# Designing a minibinder against a RelE/ParE family toxin

The target is a type II toxin-antitoxin system RelE/ParE family toxin from Enterobacterales.

Target sequence: MKCSNHYYNSRHNEKGLFMGFTLYVHKRFDRVFKKTRLTDSVLCYAEGDVITGVFEADLGGGVIKKRLALHQGKRGGVRTVIFFRQGTNLVYYDGWVKNLSRKYAREIDEDQLDTYRDVARMFFRANSEVMSLLVRSGMVREVKCNEN

Starting binder sequence: MSKKKKKKILKLIREADKFLLKHEGLSTKDYENYIKKLLSKIQSKFGIDDEKLKPLLKEADKHKVNSDFLLLFLFYLIDFILFK

All structures and outcomes described here come from computational prediction, not measurement, and real binding may differ.

## 1. Variant I13S, D79Q

Replacing I13S and D79Q in the binder is predicted to destabilize the complex greatly. The variant has no reliable placement on the target. Ile13, in binder helix 1, only grazes target Met122, whereas Asp79, in helix 4, forms a salt bridge with target Lys27 and lies against Met139. Glutamine lacks the charge for that bridge, which may be the greater loss.

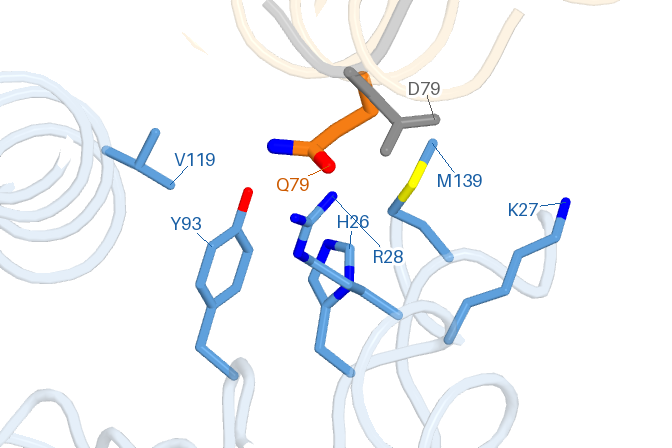
D79Q near target Lys27 and Met139, with the old side chain gray, the new one orange and target residues blue. In every panel, a dashed line is a polar contact in that particular model; only those that persist from model to model count as bonds in the text.

## 2. Variant D79R, F83Y

D79R with F83Y comes out far behind in the prediction. Phe83 makes only a glancing contact with target Arg31, but Arg79 would put a positive charge beside target Lys27. Repulsion could explain why no convincing complex emerges.

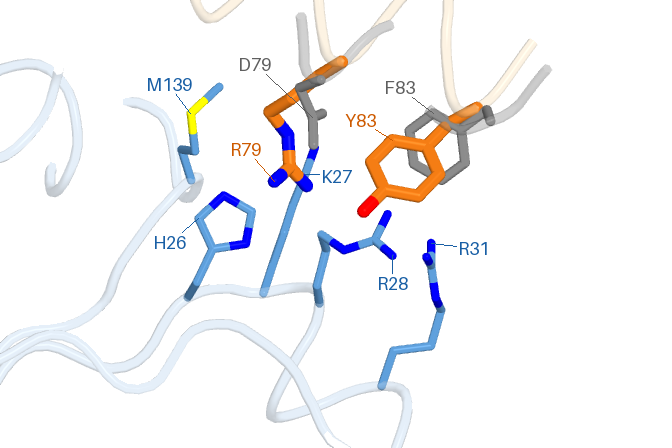
D79R and F83Y, overlaid on the earlier pose, near target Lys27, Arg31 and Met139.

## 3. Variant L21F, F75N, F83M

The calculation strongly disfavors L21F, F75N and F83M together, leaving the binding geometry uncertain. Leu21 rests against target Arg125, while Phe75 in helix 4 covers a hydrophobic patch of target Met122, Phe123, Leu134 and Met139. A small, polar asparagine suits that patch poorly, although the other replacements may contribute.

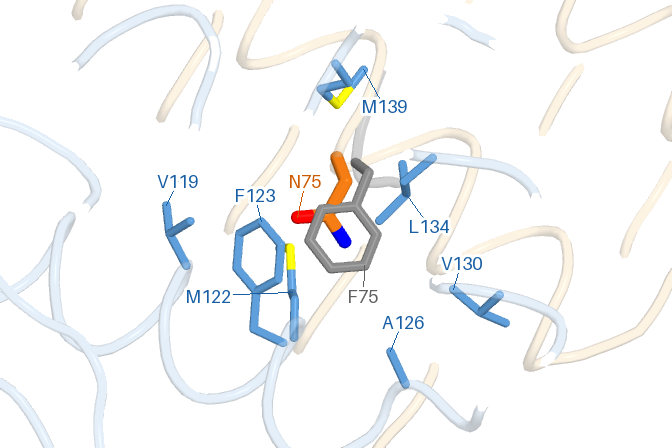
F75N among target Met122, Phe123, Leu134 and Met139.

## 4. Variant K7S, D79Y

With K7S and D79Y, predicted binding is much weaker, and the binder finds no well-defined position. Lys7 in helix 1 pairs with target Asp111, and Asp79 with target Lys27. Neutral side chains can form neither salt bridge.

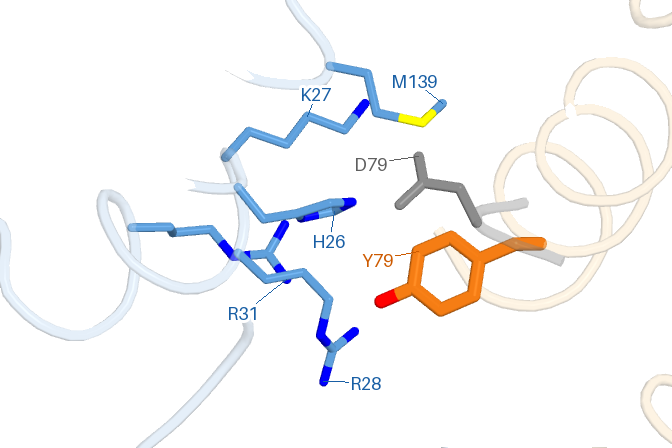
D79Y, overlaid on the earlier pose, near target Lys27 and Met139.

## 5. Variant R14I, L21N

R14I and L21N come out behind in the prediction. Ile14 still touches target Asp118 but loses arginine's salt bridge to it. Asn21 exchanges leucine's packing against target Arg125 for a hydrogen bond. The lost bridge may matter more than the relief of repulsion between binder Arg14 and target Arg121.

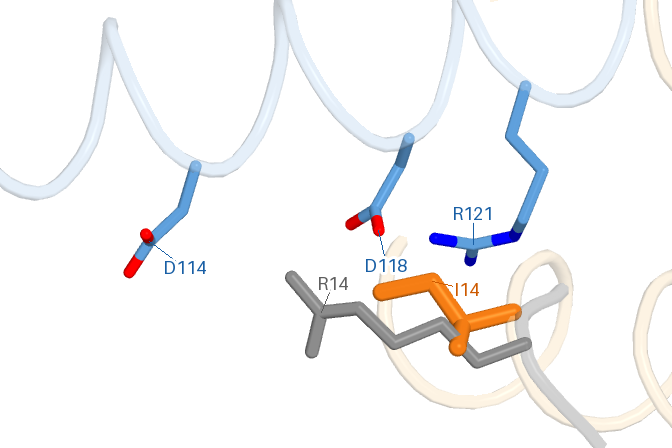
R14I beside target Asp114, Asp118 and Arg121.

## 6. Variant K7N, D68T, L71M

The combination K7N, D68T and L71M is disfavored by the calculation. Asn7 loses the salt bridge to target Asp111. In helix 4, Thr68 hydrogen-bonds to target Glu129 instead of Asn127, and Met71 keeps leucine's contacts with target Arg125, Ala126 and Val130 but loses Met122. New packing elsewhere apparently does not compensate.

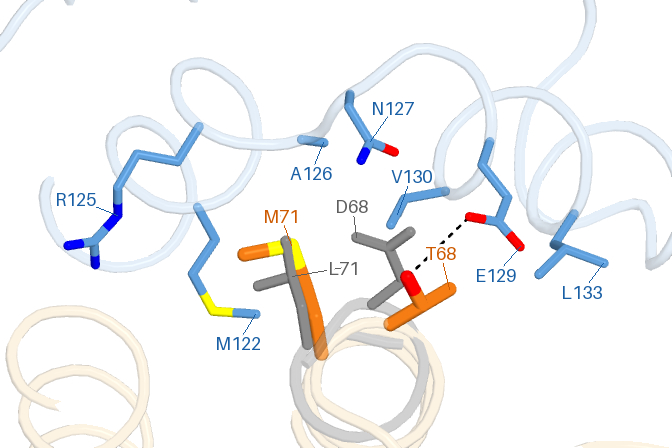
D68T and L71M near target Met122, Asn127, Glu129 and Val130.

## 7. Variant R14V, D79F

Predicted binding is far weaker with R14V and D79F, and no dependable arrangement is found. Both replacements put hydrophobic groups opposite target charges, removing the bridges to Asp118 and Lys27. Every variant so far that replaces binder Asp79 has fared badly, although each has a second replacement.

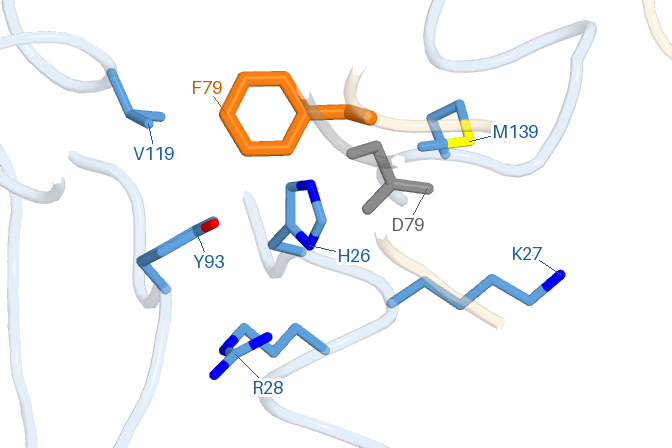
D79F near target Lys27, Val119 and Met139.

## 8. Variant D68A, F75S

D68A and F75S are predicted to destabilize the complex severely. Alanine cannot make Asp68's hydrogen bond to target Asn127, and serine cannot cover the hydrophobic patch beneath Phe75. As with Asn75, a small polar residue here accompanies the loss of a credible binding mode.

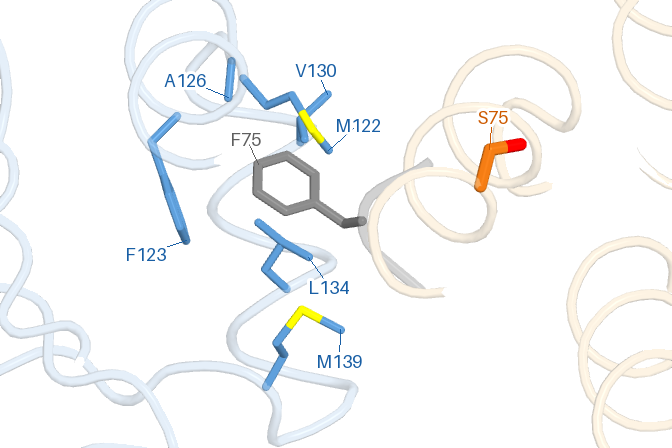
F75S, overlaid on the earlier pose, among target Met122, Phe123, Leu134 and Met139.

## 9. Variant R14V, D17Y, F73I

The variant carrying R14V, D17Y and F73I comes out behind in the prediction. Val14 touches target Asp118 without a salt bridge. In helix 1, Tyr17 gives up aspartate's bridges to target Arg121 and Arg125, instead lying against both and Met122 and hydrogen-bonding to the Arg121 backbone. Position 73 has no consistent target contact either way. The starting binder remains the working design.

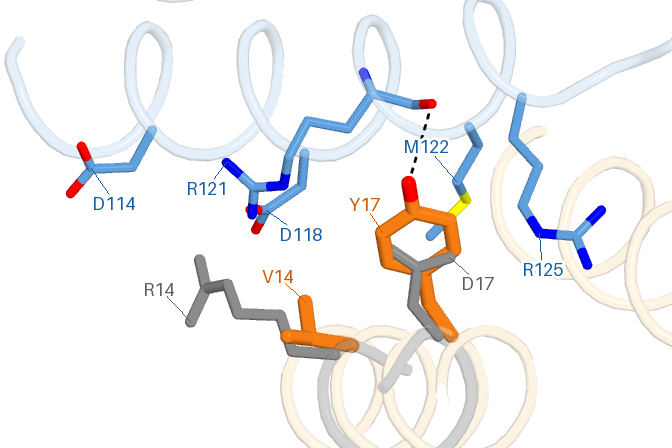
R14V and D17Y beside target Asp118, Arg121, Met122 and Arg125.

## 10. Variant D17Y, Y76N

Together, D17Y and Y76N are predicted to stabilize the complex. Tyr17 makes the same contacts as in variant 9, and binder Glu24 gains a salt bridge to target Arg125. Asn76 loses tyrosine's hydrogen bond and packing with target Ser137 and only brushes Met139.

An aromatic ring can lie along arginine side chains and against methionine, so Tyr17 plausibly supplies the gain, although it is not tested alone. The comparison suggests that variant 9 suffered from R14V or F73I, or from lacking Y76N. Both replacements enter the working design.

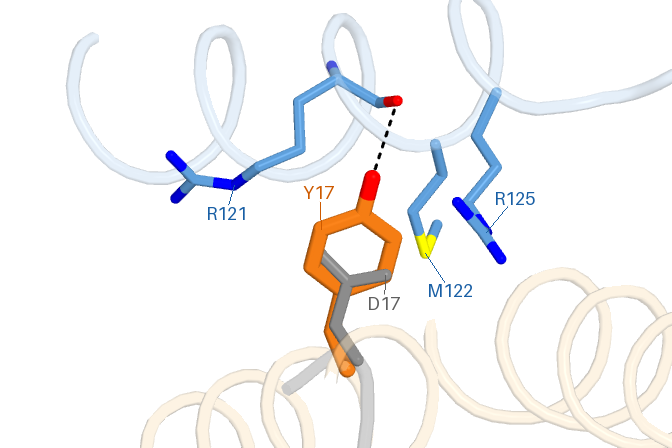
D17Y beside target Arg121, Met122 and Arg125.

## 11. Variant L20E, E24D, L71F

L20E, E24D and L71F are strongly disfavored, and the modelled placement becomes unreliable. Leu20 lightly touches target Arg125, which the shorter Asp24 may reach less easily than Glu24. Phenylalanine may also crowd the space that Leu71 occupies against target Met122, Arg125 and Ala126.

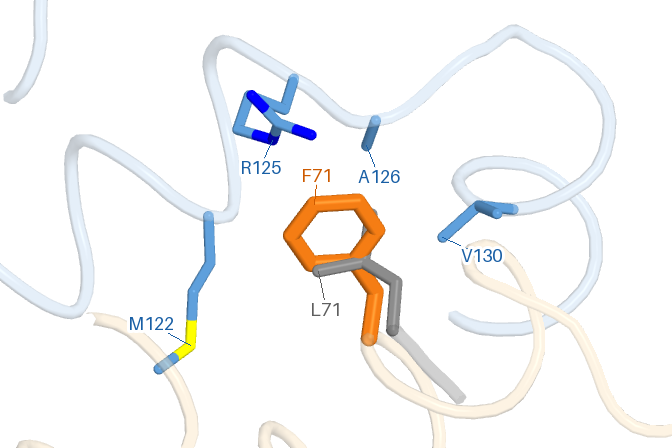
L71F among target Met122, Arg125, Ala126 and Val130.

## 12. Variant L10Q, Y17K, F83H

With L10Q, Y17K and F83H, the binder falls far behind in the prediction and has no settled position. Leu10 only skims target Thr115, while Phe83 in the working design rests against target His26 and Arg28. The likeliest problem is Lys17, which replaces the ring with a positive charge between target Arg121 and Arg125.

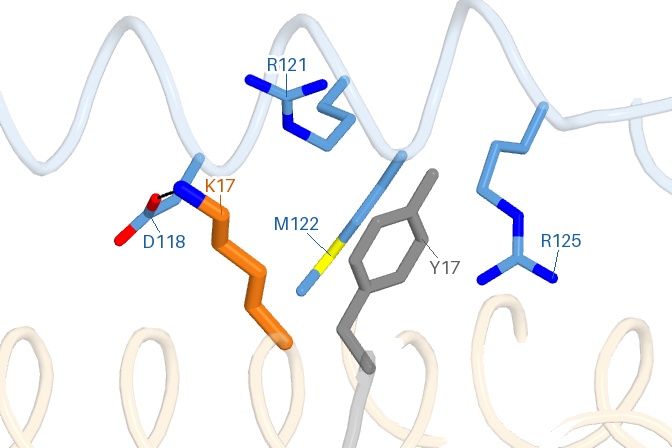
Y17K beside target Arg121, Met122 and Arg125.

## 13. Variant K62V, L72I, L74I

Predicted binding is much weaker for K62V, L72I and L74I. Loop position 62 makes no lasting target contact, and position 74 still grazes target Met122. Ile72 touches target Leu133 and Ser137, where leucine touched Leu133 and Leu134. The binder shifts, and Tyr17 loses its contacts with both target arginines. Even conservative replacements may thus disturb packing on another helix.

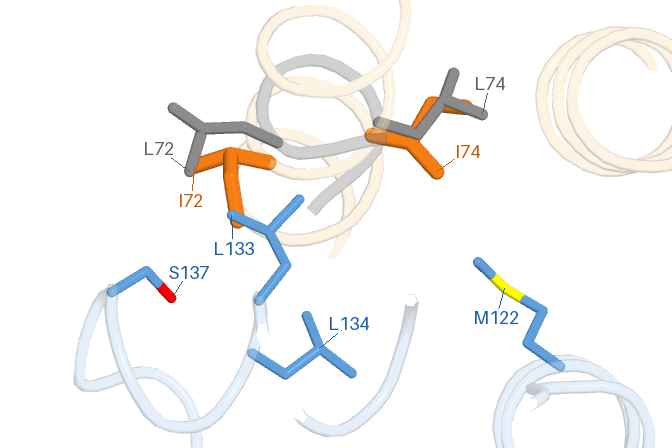
L72I and L74I, with the old binder overlaid on the new pose, near target Met122, Leu133, Leu134 and Ser137.

## 14. Variant R14P, L72E

The calculation heavily disfavors R14P with L72E and yields no trustworthy complex. Proline removes the bridge to target Asp118 and may distort helix 1. Glutamate would bring a charge against the hydrophobic target residues Leu133 and Leu134.

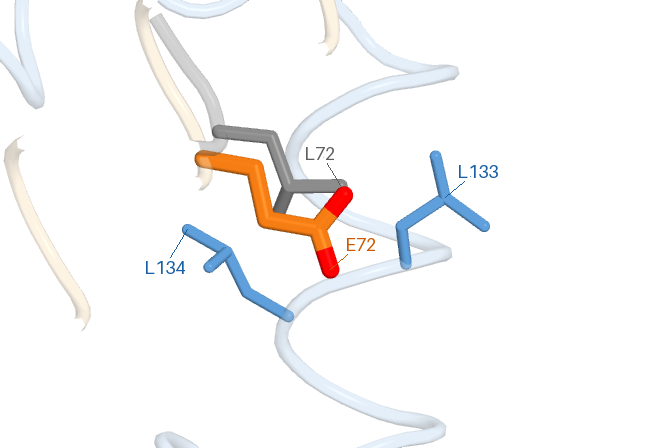
L72E, overlaid on the earlier pose, beside target Leu133 and Leu134.

## 15. Variant L21V, L72V, F83N

L21V, L72V and F83N come out ahead in the prediction. Val21 keeps the contact with target Arg125. Val72 retains target Leu133 and exchanges Leu134 for Val130. Asn83 gives up packing against target His26 and Arg28 for a hydrogen bond to Arg31, while binder Phe75 loses contact with target Met139.

A polar residue may suit the basic edge of the site, with valine keeping the hydrophobic contacts, but the contributions cannot be separated. All three replacements join the working design.

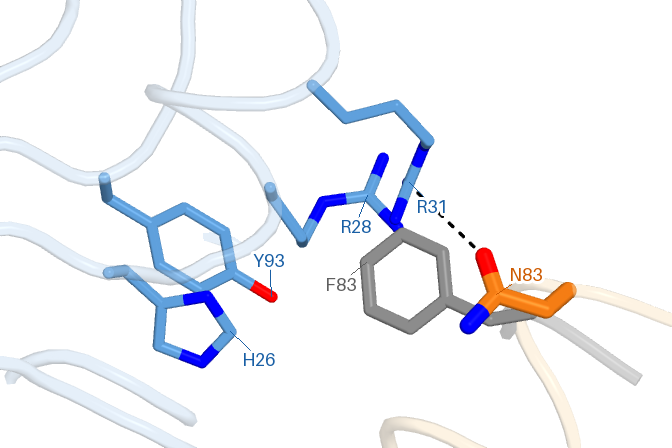
F83N near target His26, Arg28 and Arg31.

## 16. Variant Y34L, D68T, L71I

Y34L, D68T and L71I are predicted to destabilize the complex greatly. Position 34, in helix 2, stays clear of the target. Thr68 touches target Glu129 but loses the Asn127 hydrogen bond. Ile71 keeps Val130 while losing target Met122, Arg125 and Ala126, and binder Glu24 loses its bridge. Leucine's shape appears to fit position 71 better.

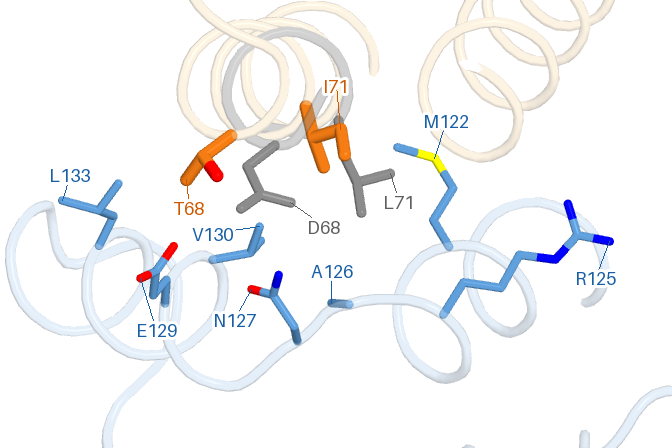
D68T and L71I near target Met122, Asn127, Glu129 and Val130.

## 17. Variant D61E, L71R, F75L

With D61E, L71R and F75L, predicted binding drops sharply. Loop position 61 has no stable target contact, and Leu75 reaches the same target residues as phenylalanine, though with less bulk. Arg71 retains only target Val130 and brings a positive charge near Arg125, making it the likeliest cause.

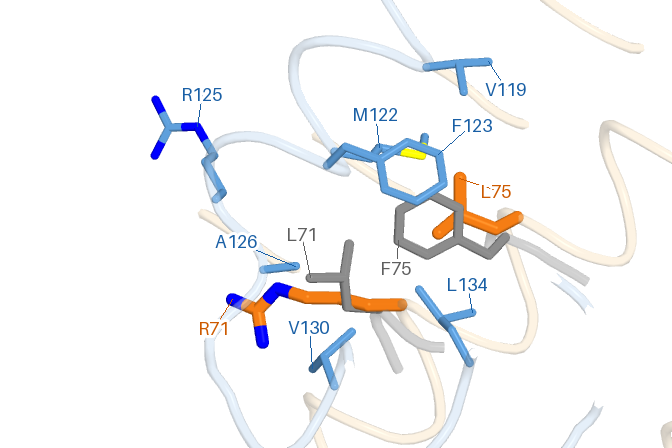
L71R and F75L among target Met122, Phe123, Arg125, Val130 and Leu134.

## 18. Variant D68K, V72P, I78M

The set D68K, V72P and I78M comes out far behind in the prediction. Lys68 gains a salt bridge to target Glu129 but loses Asn127 and Val130. Pro72 keeps only target Leu133 and may distort helix 4. Met78, like isoleucine, touches target Val119 and Met122. The new bridge apparently cannot offset these losses, which extend to binder Glu24's pairing with target Arg125.

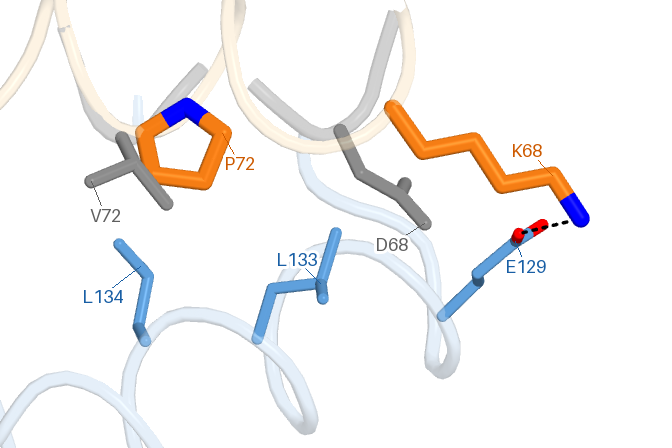
D68K and V72P, with the old binder overlaid on the new pose, near target Glu129, Leu133 and Leu134.

## 19. Variant E24N, D61S, V72A

E24N, D61S and V72A are disfavored by the calculation. Asn24 loses the bridge to target Arg125, and binder Tyr17 and Val21 also lose their packing against it. Position 61 still makes no lasting contact. Ala72 touches target Leu133 but seems too small to reach Val130.

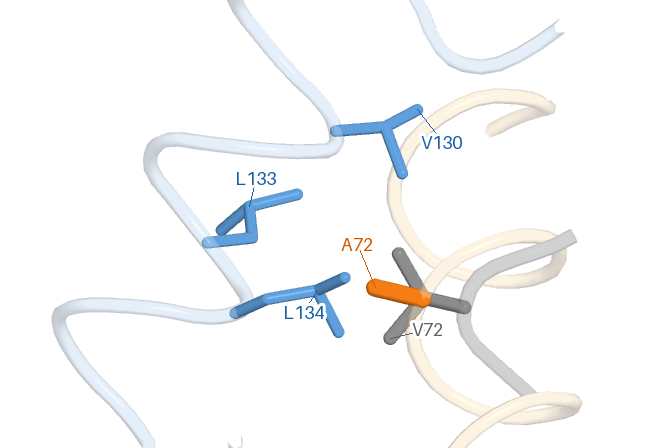
V72A beside target Val130, Leu133 and Leu134.

## The resulting design

Variant 15 is the best design overall, carrying D17Y, L21V, L72V, Y76N and F83N. It comes out far ahead of the starting binder, with a confidently predicted interface.

Final binder sequence: MSKKKKKKILKLIREAYKFLVKHEGLSTKDYENYIKKLLSKIQSKFGIDDEKLKPLLKEADKHKVNSDFLLVFLFNLIDFILNK

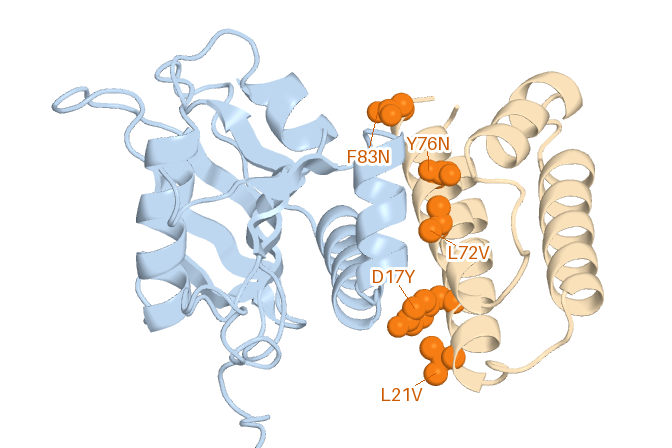
The final complex, with the target pale blue, the binder pale orange and side chains that differ from the start as orange spheres.

## What this target wants from a binder

The predictions favor a hydrophobic face on binder helix 4. Leu71, Val72, Phe75 and Ile78 cover a target surface that includes Val119, Met122, Phe123, Val130, Leu133 and Leu134. Shape seems to matter as well as hydrophobicity: the favored designs keep leucine at 71, phenylalanine at 75 and leucine or valine at 72.

On helix 1, they favor an aromatic residue at 17, against target Arg121, Met122 and Arg125, with aliphatic residues at 20 and 21. Around this core, binder Lys7, Arg14, Glu24 and Asp79 pair with target Asp111, Asp118, Arg125 and Lys27, respectively. Binder Asp68 and Asn83 add hydrogen bonds to target Asn127 and Arg31.

The predictions argue against replacing Arg14 or Asp79, putting positive charge at 17, 71 or 79, placing polar residues in the hydrophobic face, and introducing proline into either helix. Because every variant combines replacements, these preferences are inferences from recurring patterns.